# A nanobody interface on barrier-to-autointegration factor

The surface covered by the nanobody comprised a helical face of barrier-to-autointegration factor from ray-finned fish (Actinopterygii), the adjoining loops and the end of the chain. All structures and outcomes described here were computed, and no affinity was measured.

Target sequence: MSTTSRKYATFVSEPMLNKSVRAVPGVGDVLGRRLETRQHSQATNLLGVYLQTGRNQNKFCHWMNENCGANRQQASRSFKAMSEWSDQNL

Starting nanobody: QVQLQESGGGLVQAGGSLRLSCAASGYTFGIIMIGWYRQAPGKEREFVAAILSYGGTAYADSVKGRFTISRDNAKNTVYLQMNSLKPEDTAVYYCAAIQRLRGRSEYWGQGTQVTVSS

Modelled complex:
């Protein structure tokens, strides 16, 4: 696995477009595969979840745990990436 | 300034479809997102769907697979196709746009009522 800081910096600095859900910080092969089987194969699918939760970290992390088994550290990293991307792009 | 005008709301039976339109006018350069939010009586306004300037779409999980957002750049209009409507979709639907020039501006339409009867 490449460095996590490079993945994070890339994600928050680029348009989301058609990026895979696996491009989201905190989402690796295991979580990505689980999300893909639940029809959340693109990063914008998680952006939709983030917005639906009202940008609330607890609600977002709960959704991640329930829907792909993310632990607290993984879900929080995904939340922070979504939050930072949204602050710069929305 | 940007003005947003929603249309296409109305009364529909459960299982039915509606297509909402959001026409943008004024100085529309720099709009980076146009989206839909909804508010039911006694509830907070909630995100429904958005389309980004470079083509990405995002959906609330509760509408994903039933609603489709699209854009006609020639008409400066964004559409929300709502299929398989449920009574819980009943709300006032608001179009919103985010414009980034040097600063960030946020614009809202006046809303269109959607009522889904059982």
């Amino acid at each position: 696995m490449s460095t996590t800081s490079r993945k994070y910096a890339t994600f928050v600095s680029e348009p989301m477009l058609n990026k895979s859900v696996r491009a989201v910080p905190g989402v690796g092969d295991v979580l990505g595969r689980r999300l893909e089987t639940r029809q959340h194969s693109q990063a914008t699918n998680l952006l939709g979840v983030y917005l639906q939760t009202g940008r609330n970290q607890n609600k977002f992390c709960h959704w991640m745990n329930e829907n792909c088994g993310a632990n607290r550290q993984q879900a929080s990293r995904s939340f922070k990436a979504m939050s930072e991307w949204s602050d710069q792009n929305l | 300034q940007v003005q947003l005008q929603e249309s296409g709301g109305g009364l529909v039976q459960a299982g039915g479809s509606l297509r909402l339109s959001c026409a943008a006018s004024g100085y529309t350069f720099g709009i980076i997102m146009i989206g839909w939010y909804r508010q039911a009586p006694g509830k907070e306004r909630e995100f429904v769907a958005a389309i980004l300037s470079y083509g990405g779409t995002a959906y609330a999980d509760s509408v994903k697979g039933r609603f489709t957002i699209s854009r006609d750049n020639a008409k400066n209009t964004v559409y929300l196709q709502m299929n398989s409507l449920k009574p819980e979709d009943t709300a006032v639907y608001y179009c919103a746009a985010i414009q980034r020039l040097r600063g960030r501006s946020e614009y809202w339409g006046q809303g269109t009522q959607v009522t889904v009867s059982s």

Residues are numbered sequentially along each chain, without an antibody numbering scheme. Initially, the nanobody's CDR2 lay against target Pro15, Leu17, Thr44 and Leu47, while CDR1 and CDR3 converged on the target's C-terminal Leu90. Framework residues Phe47, Asp61 and Lys64 met the region around target His40 and Gln52. Each step mutated the parent sequence, meaning the best nanobody up to that point.

## The target's C-terminus and the Leu17 loop

The first step combined I98V and R100S in CDR3, where Ile98 rested against target Leu90 and Arg100 hydrogen-bonded to the backbone of target Asp87 and Leu90. When these mutations were introduced, predicted binding weakened, and they were discarded. Val98 still reached Leu90, but Ser100 made no lasting contact, probably being too short to replace arginine as a donor.

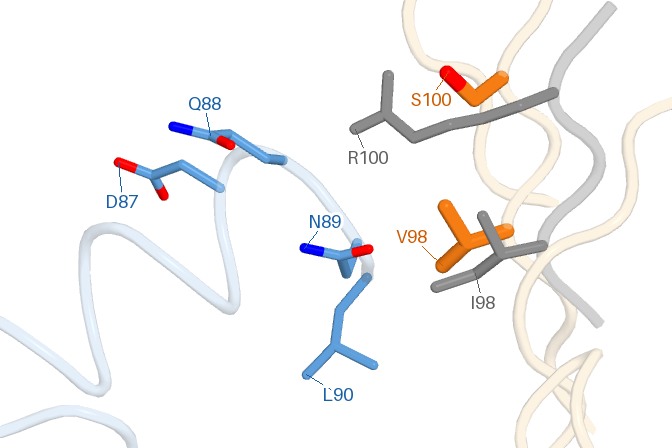
R100S and I98V beside target Asp87 to Leu90, with old side chains in gray, new ones in orange and target residues in blue. Only one of the repeated predictions is pictured each time, with dashes for its possible hydrogen bonds; the text follows the consensus of the predictions, so the two can differ.

Step 2 paired I34T, at a CDR1 position without steady target contact, with G56V, where the CDR2 glycine grazed target Leu17. Versus the parent sequence, this variant was predicted to bind better, and it became the new parent. Val56 now lay against Leu17, and binder Leu52 engaged target Trp85 and Leu90, although binder Tyr54 and Thr57 lost contacts. Added hydrophobic burial was a plausible cause, but an indirect effect of Thr34, which stayed off the interface, could not be excluded.

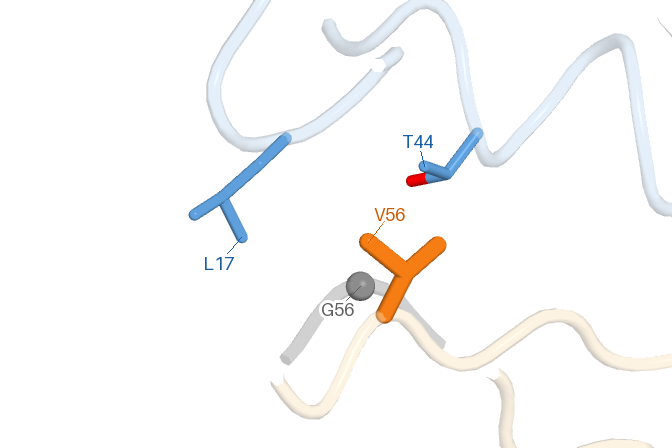
G56V with target Leu17 and Thr44.

In step 3, L52K replaced the leucine touching target Trp85 and Leu90, and R104Y removed a CDR3 hydrogen bond to the Leu90 backbone. On this prediction, the pair would make binding far weaker, so it was dropped. No reliable complex emerged, leaving a charge in a nonpolar site and the loss of arginine as possible causes.

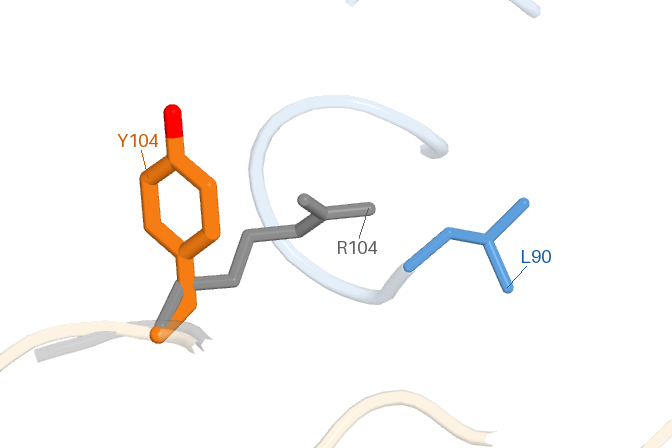
R104Y near target Leu90, with the variant superimposed on the earlier design's pose.

## CDR2 along the helical face

Step 4 altered the same leucine with L52Y and added Y59S, at a tyrosine that only brushed target Gly48. Carrying both, the nanobody formed a far weaker predicted interaction, and the parent was retained. Tyr52 touched target Leu47 and Leu90 but not Trp85, while Ser59 remained marginal. The ring may have fitted poorly, or Tyr59 may have supported the binder's own structure.

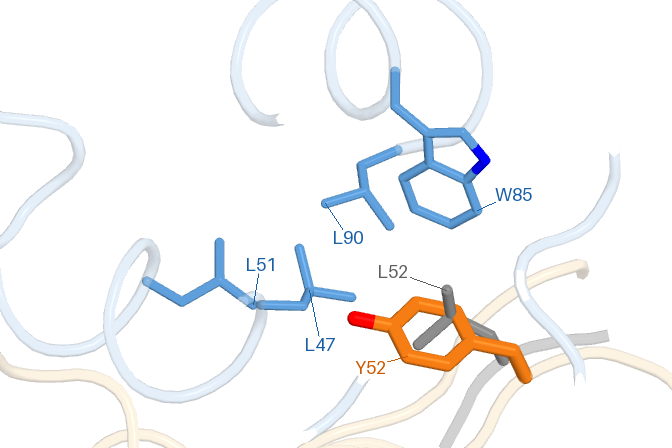
L52Y among target Leu47, Leu51, Trp85 and Leu90.

Step 5 joined Y59L, again beside target Gly48, to I98R, at the isoleucine contacting target Leu90. After these mutations, the nanobody was expected to bind more loosely, and neither was kept. Leu59 stayed peripheral and Arg98 scarcely reached Leu90. New hydrogen bonds from binder Arg100 and Arg104 apparently did not offset the lost nonpolar contact and a broken bond between binder Lys64 and target His40.

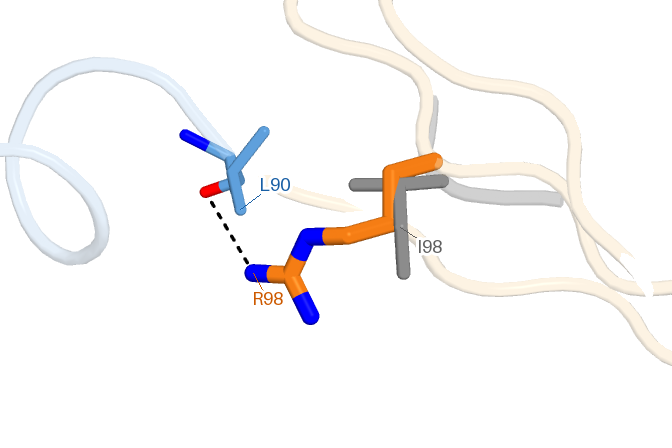
I98R next to target Leu90.

Step 6 introduced V56S, at the valine covering target Leu17, and S105Y, at a CDR3 position with no stable contact. Modelled binding was weakened, and the parent stood. Tyr105 made no steady contact either, Ser56 only skimmed target Leu17 and Thr44, and binder Leu52 lost Leu90. Together with step 2, this suggested a preference for a nonpolar side chain at position 56.

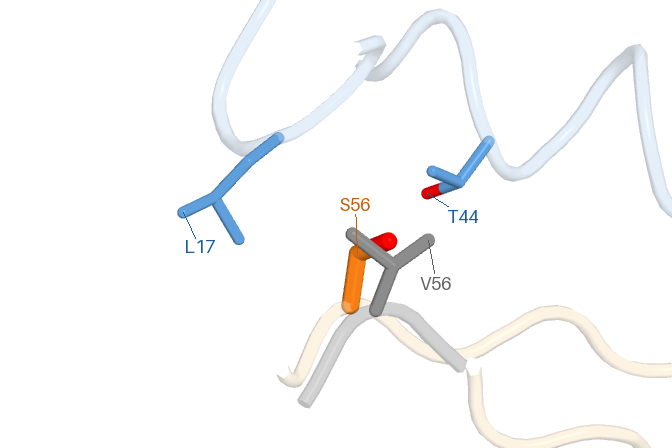
V56S with target Leu17 and Thr44.

## CDR3 and its neighbours around target Leu90

Step 7 combined Y54K, at a tyrosine now in slight contact with target Leu17, and R104L, at the arginine bonded to the Leu90 backbone. Relative to the parent, the variant was predicted to bind far worse and was rejected. Its placement was too uncertain to interpret, although it shared the loss of Arg104 with step 3.

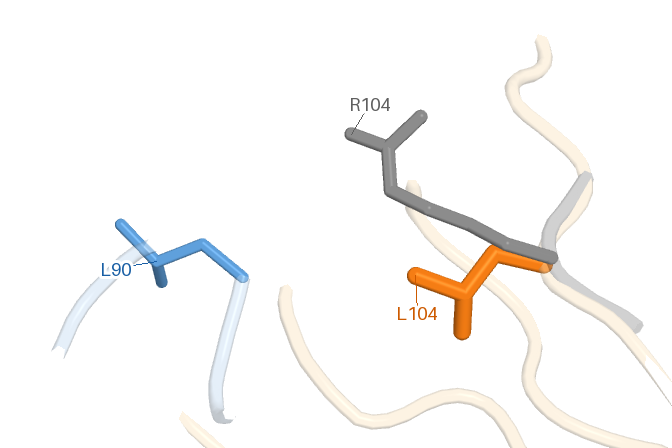
R104L near target Leu90, with the variant overlaid on the earlier design's pose.

In step 8, I32L and R100Q changed a CDR1 isoleucine lying against target Leu90 and an arginine bonded to that residue's backbone. The calculation indicated much weaker binding, so neither was carried forward. Leu32 merely brushed target Asn89 and Gln100 found no steady partner, suggesting a loosened hold on the C-terminus.

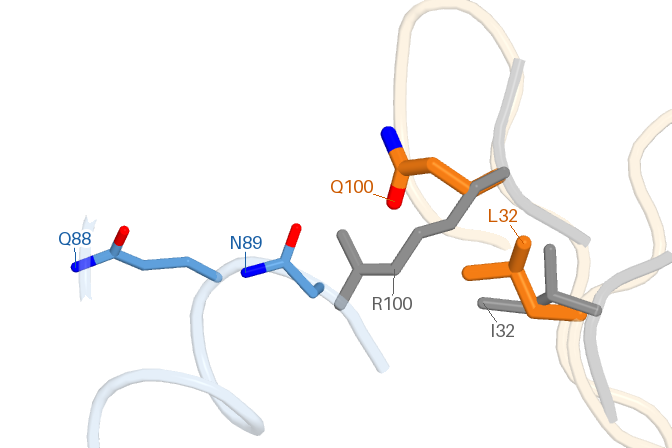
I32L and R100Q near target Gln88 and Asn89, with the old binder superimposed on the new pose.

Step 9 replaced that arginine through R100L, alongside A58F at the alanine touching target Leu47. With these mutations, the predicted interaction was far weaker than the parent's, and both were abandoned. No dependable pose was obtained. Leucine's side chain cannot donate hydrogen bonds, and phenylalanine may have crowded the helix, but either explanation was conjectural.

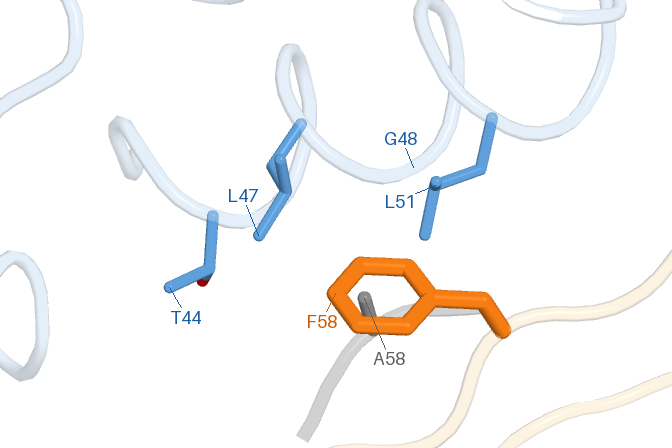
A58F with target Thr44, Leu47, Gly48 and Leu51.

## Binder position 59 and the Gly48 region

Step 10 paired L52F, at the leucine bridging target Trp85 and Leu90, with Y59D, at the tyrosine grazing target Gly48. Afterwards, the nanobody was expected to bind much more loosely, and the parent remained. Like tyrosine earlier, Phe52 exchanged Trp85 for target Leu47. Asp59 stayed marginal, while binder Lys64 lost its hydrogen bonds to target Gln39 and His40, so either site could have been responsible.

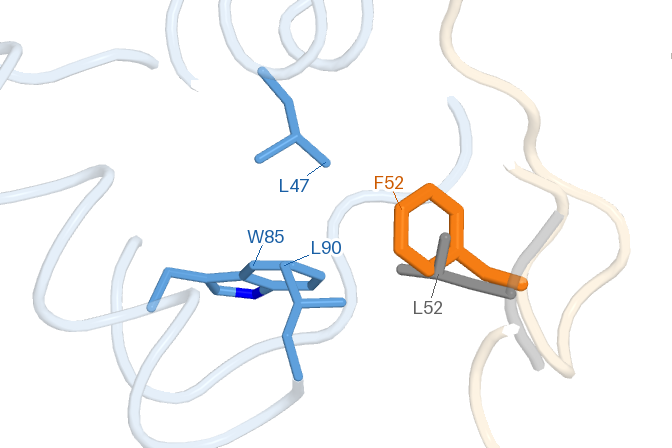
L52F among target Leu47, Trp85 and Leu90.

Step 11 made Y59H beside target Gly48 and R100K at the arginine bonded to the Leu90 backbone. When these entered the parent sequence, computed binding fell sharply, and they were set aside. Lys100 preserved the backbone bond, His59 brushed target Gly48 and Val49, and binder Lys64 touched target His40 without bonding to it. These modest differences did not explain so large a loss.

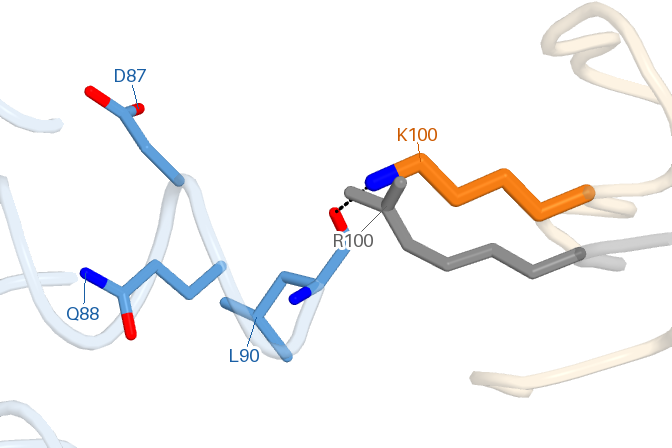
R100K with target Asp87, Gln88 and Leu90.

Step 12 tested Y59F, at the same tyrosine, with I98L, at the isoleucine against target Leu90. This variant was predicted to bind about as well as the parent, which was kept. Both contacts persisted, and binder Arg100 gained a bond to the target Gln88 backbone. The tyrosine hydroxyl therefore seemed dispensable, and leucine an adequate nonpolar substitute at position 98.

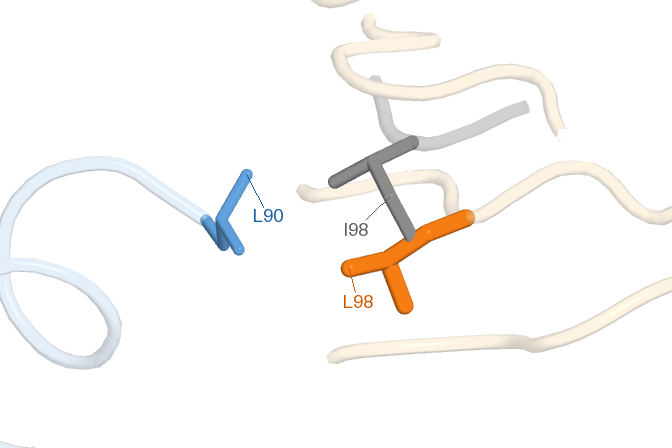
I98L next to target Leu90.

## Target Thr44, Leu47 and Arg55

Step 13 combined Y54D, at the tyrosine skimming target Leu17, with A58L, at the alanine against target Leu47. On this prediction, binding would be stronger, and the variant became the parent. Asp54 remained peripheral, whereas Leu58 covered target Thr44 as well as Leu47. Fuller packing against the helix may have outweighed lost contacts with target Trp85 and Gln39, although neither mutation was tested alone.

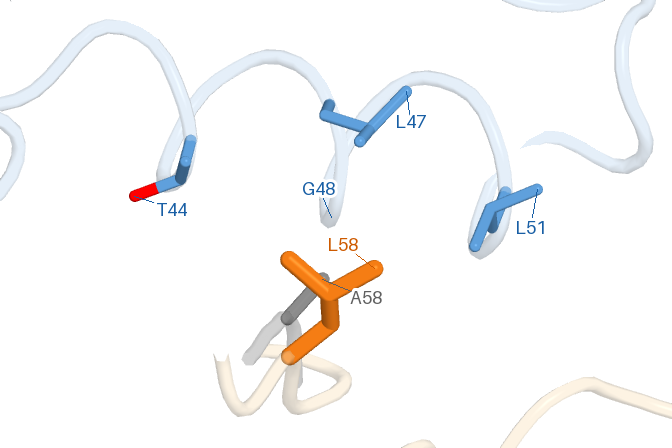
A58L with target Thr44, Leu47, Gly48 and Leu51.

In step 14, I32K changed the isoleucine beside target Leu90, and L58V shortened the leucine spanning target Thr44 and Leu47. Carrying both, the nanobody formed a stronger predicted interaction and replaced the parent. Lys32 still lay against Leu90, Val58 retained Leu47, and binder Leu52 regained target Trp85. Binder Lys64 and Arg104 lost hydrogen bonds, however, so the contacts gave no clear reason for the gain.

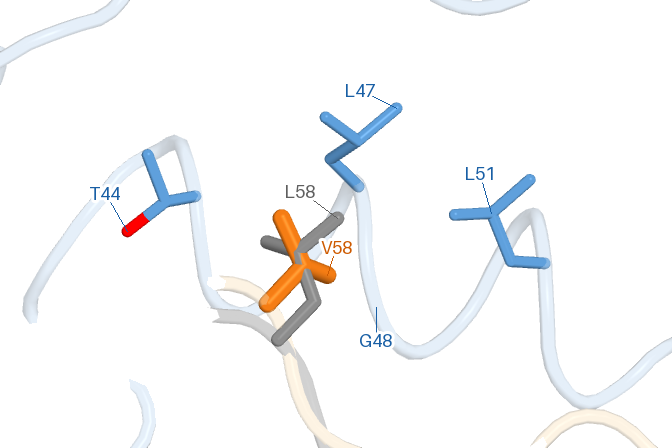
L58V with target Thr44, Leu47, Gly48 and Leu51.

Step 15 introduced D54N, at an aspartate now grazing target Pro15, and R104L, at an arginine now close to the like charge of target Arg55. After these changes, far looser binding was expected, and both were rejected. Asn54 had no steady contact, Leu104 hardly reached target Leu90, and binder Ile98 lost that residue. Despite the apparent repulsion, Arg104 may have helped to position CDR3.

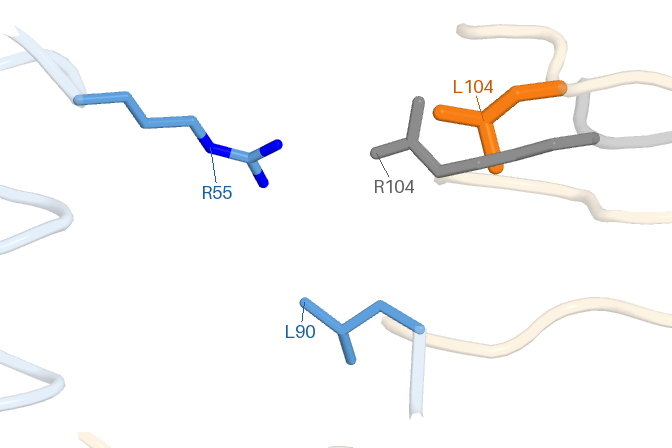
R104L with target Arg55 and Leu90.

## The hydrophobic patch from target Leu47 to Leu90

Step 16 paired L52W, at the leucine touching target Trp85 and Leu90, with T57L, at a threonine brushing target Thr44. With these in place, predicted binding weakened, and the parent was retained. Trp52 kept leucine's partners, added target Leu47, Leu51 and Asn89, and bonded to the Asn89 backbone, while Leu57 stayed marginal. Binder Asp61 lost its bond to target Trp63, so the bulkier side chain may have gained contact at the expense of overall fit.

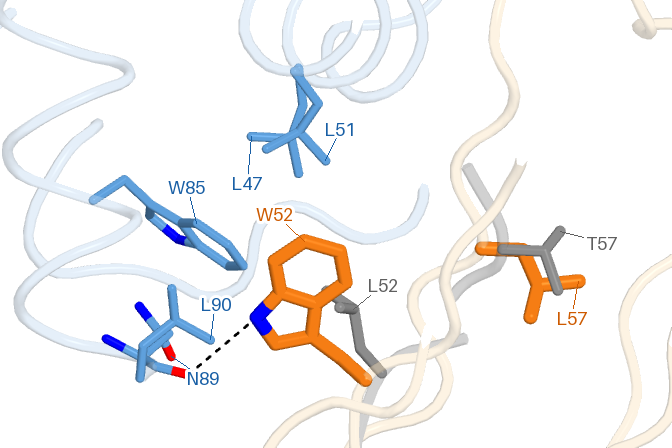
L52W and T57L with target Leu47, Leu51, Trp85, Asn89 and Leu90.

Step 17 applied K32W and M33Y to CDR1 residues that both contacted target Leu90. Against the parent, predicted binding was about equal, and the pair was not adopted. Tyr33 kept Leu90 while Trp32 turned to target Asn89. Binder Arg104 recovered its backbone bond, perhaps balancing lost contacts with target Trp85 and Trp63.

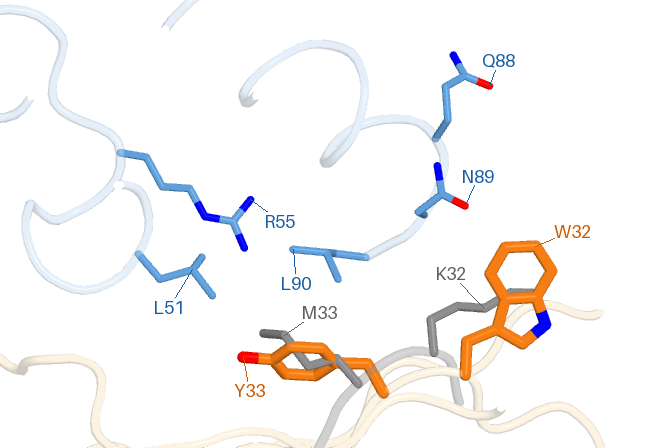
K32W and M33Y with target Leu51, Arg55, Gln88, Asn89 and Leu90.

Step 18 joined T28I, at a CDR1 position without steady contact, to V58L, at the valine against target Leu47. The prediction indicated no real difference in binding, leaving the parent in place. Ile28 stayed off the interface, and Leu58 again reached target Thr44 while binder Leu52 lost Trp85. Valine and leucine thus appeared comparably suitable, which hinted that Lys32 had contributed in step 14.

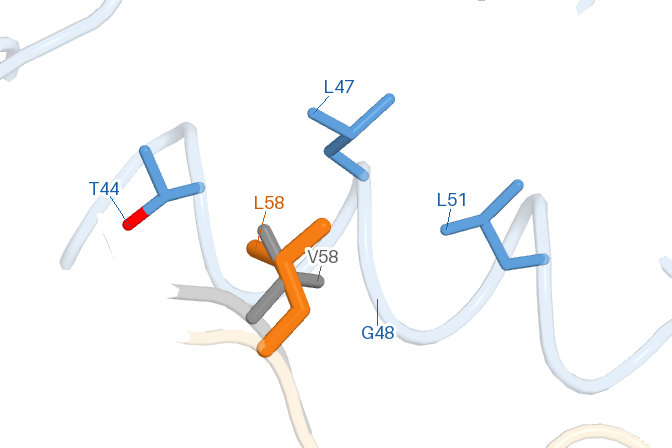
V58L with target Thr44, Leu47, Gly48 and Leu51.

Step 19 combined L52M, at the leucine between target Trp85 and Leu90, with V56L, at the valine against target Leu17 and Thr44. The resulting predicted interaction roughly matched the parent's, and neither mutation was kept. Met52 held only Leu90, whereas Leu56 preserved valine's contacts. Both sites seemed to tolerate another nonpolar, nonaromatic residue.

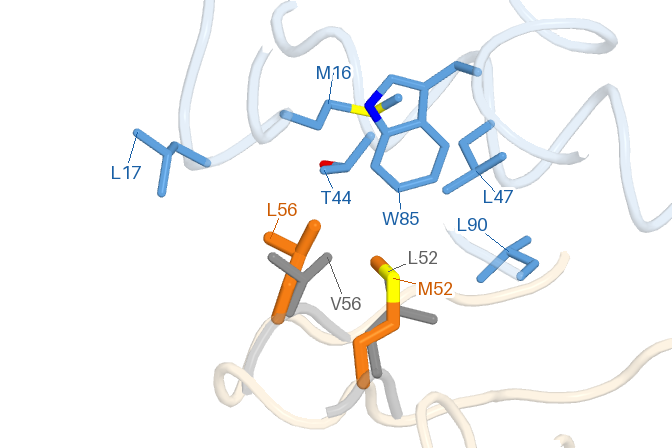
L52M and V56L with target Met16, Leu17, Thr44, Leu47, Trp85 and Leu90.

## What the target favors in a binder

The best design overall came from step 14 and carried I32K, I34T, Y54D, G56V and A58V. Its complex was modelled with confidence, and its predicted binding was far better than that of the starting nanobody.

Final nanobody: QVQLQESGGGLVQAGGSLRLSCAASGYTFGIKMTGWYRQAPGKEREFVAAILSDGVTVYADSVKGRFTISRDNAKNTVYLQMNSLKPEDTAVYYCAAIQRLRGRSEYWGQGTQVTVSS

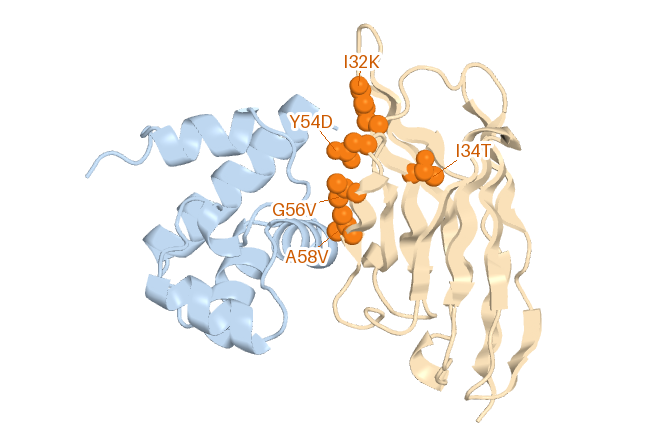
The final complex, with the target in pale blue, the binder in pale orange and side chains differing from the start as orange spheres.

The predictions favored moderately sized aliphatic side chains on the target's hydrophobic surface: valine or leucine at binder position 56 against Leu17 and Thr44, either of these at 58 against Leu47, and leucine or methionine at 52 near Trp85 and Leu90. The target's terminal Leu90 was best enclosed by binder Lys32, Met33 and an isoleucine or leucine at 98, with Arg100 bonding to its backbone.

The framework supplied further anchors that were never mutated. Binder Phe47 lay against target Leu51 and Gln52, Asp61 bonded to target His40, Gln52 and Trp63, Lys64 bonded to the target Gln39 backbone, and Glu44 formed a salt bridge with target Lys59.

Because mutations came in pairs, individual preferences remained inferences. The predictions nevertheless argued for keeping binder Arg100, Arg104 and a tyrosine or phenylalanine at 59, and for avoiding aromatic residues or lysine at 52, serine at 56, arginine at 98 and, less certainly, phenylalanine at 58.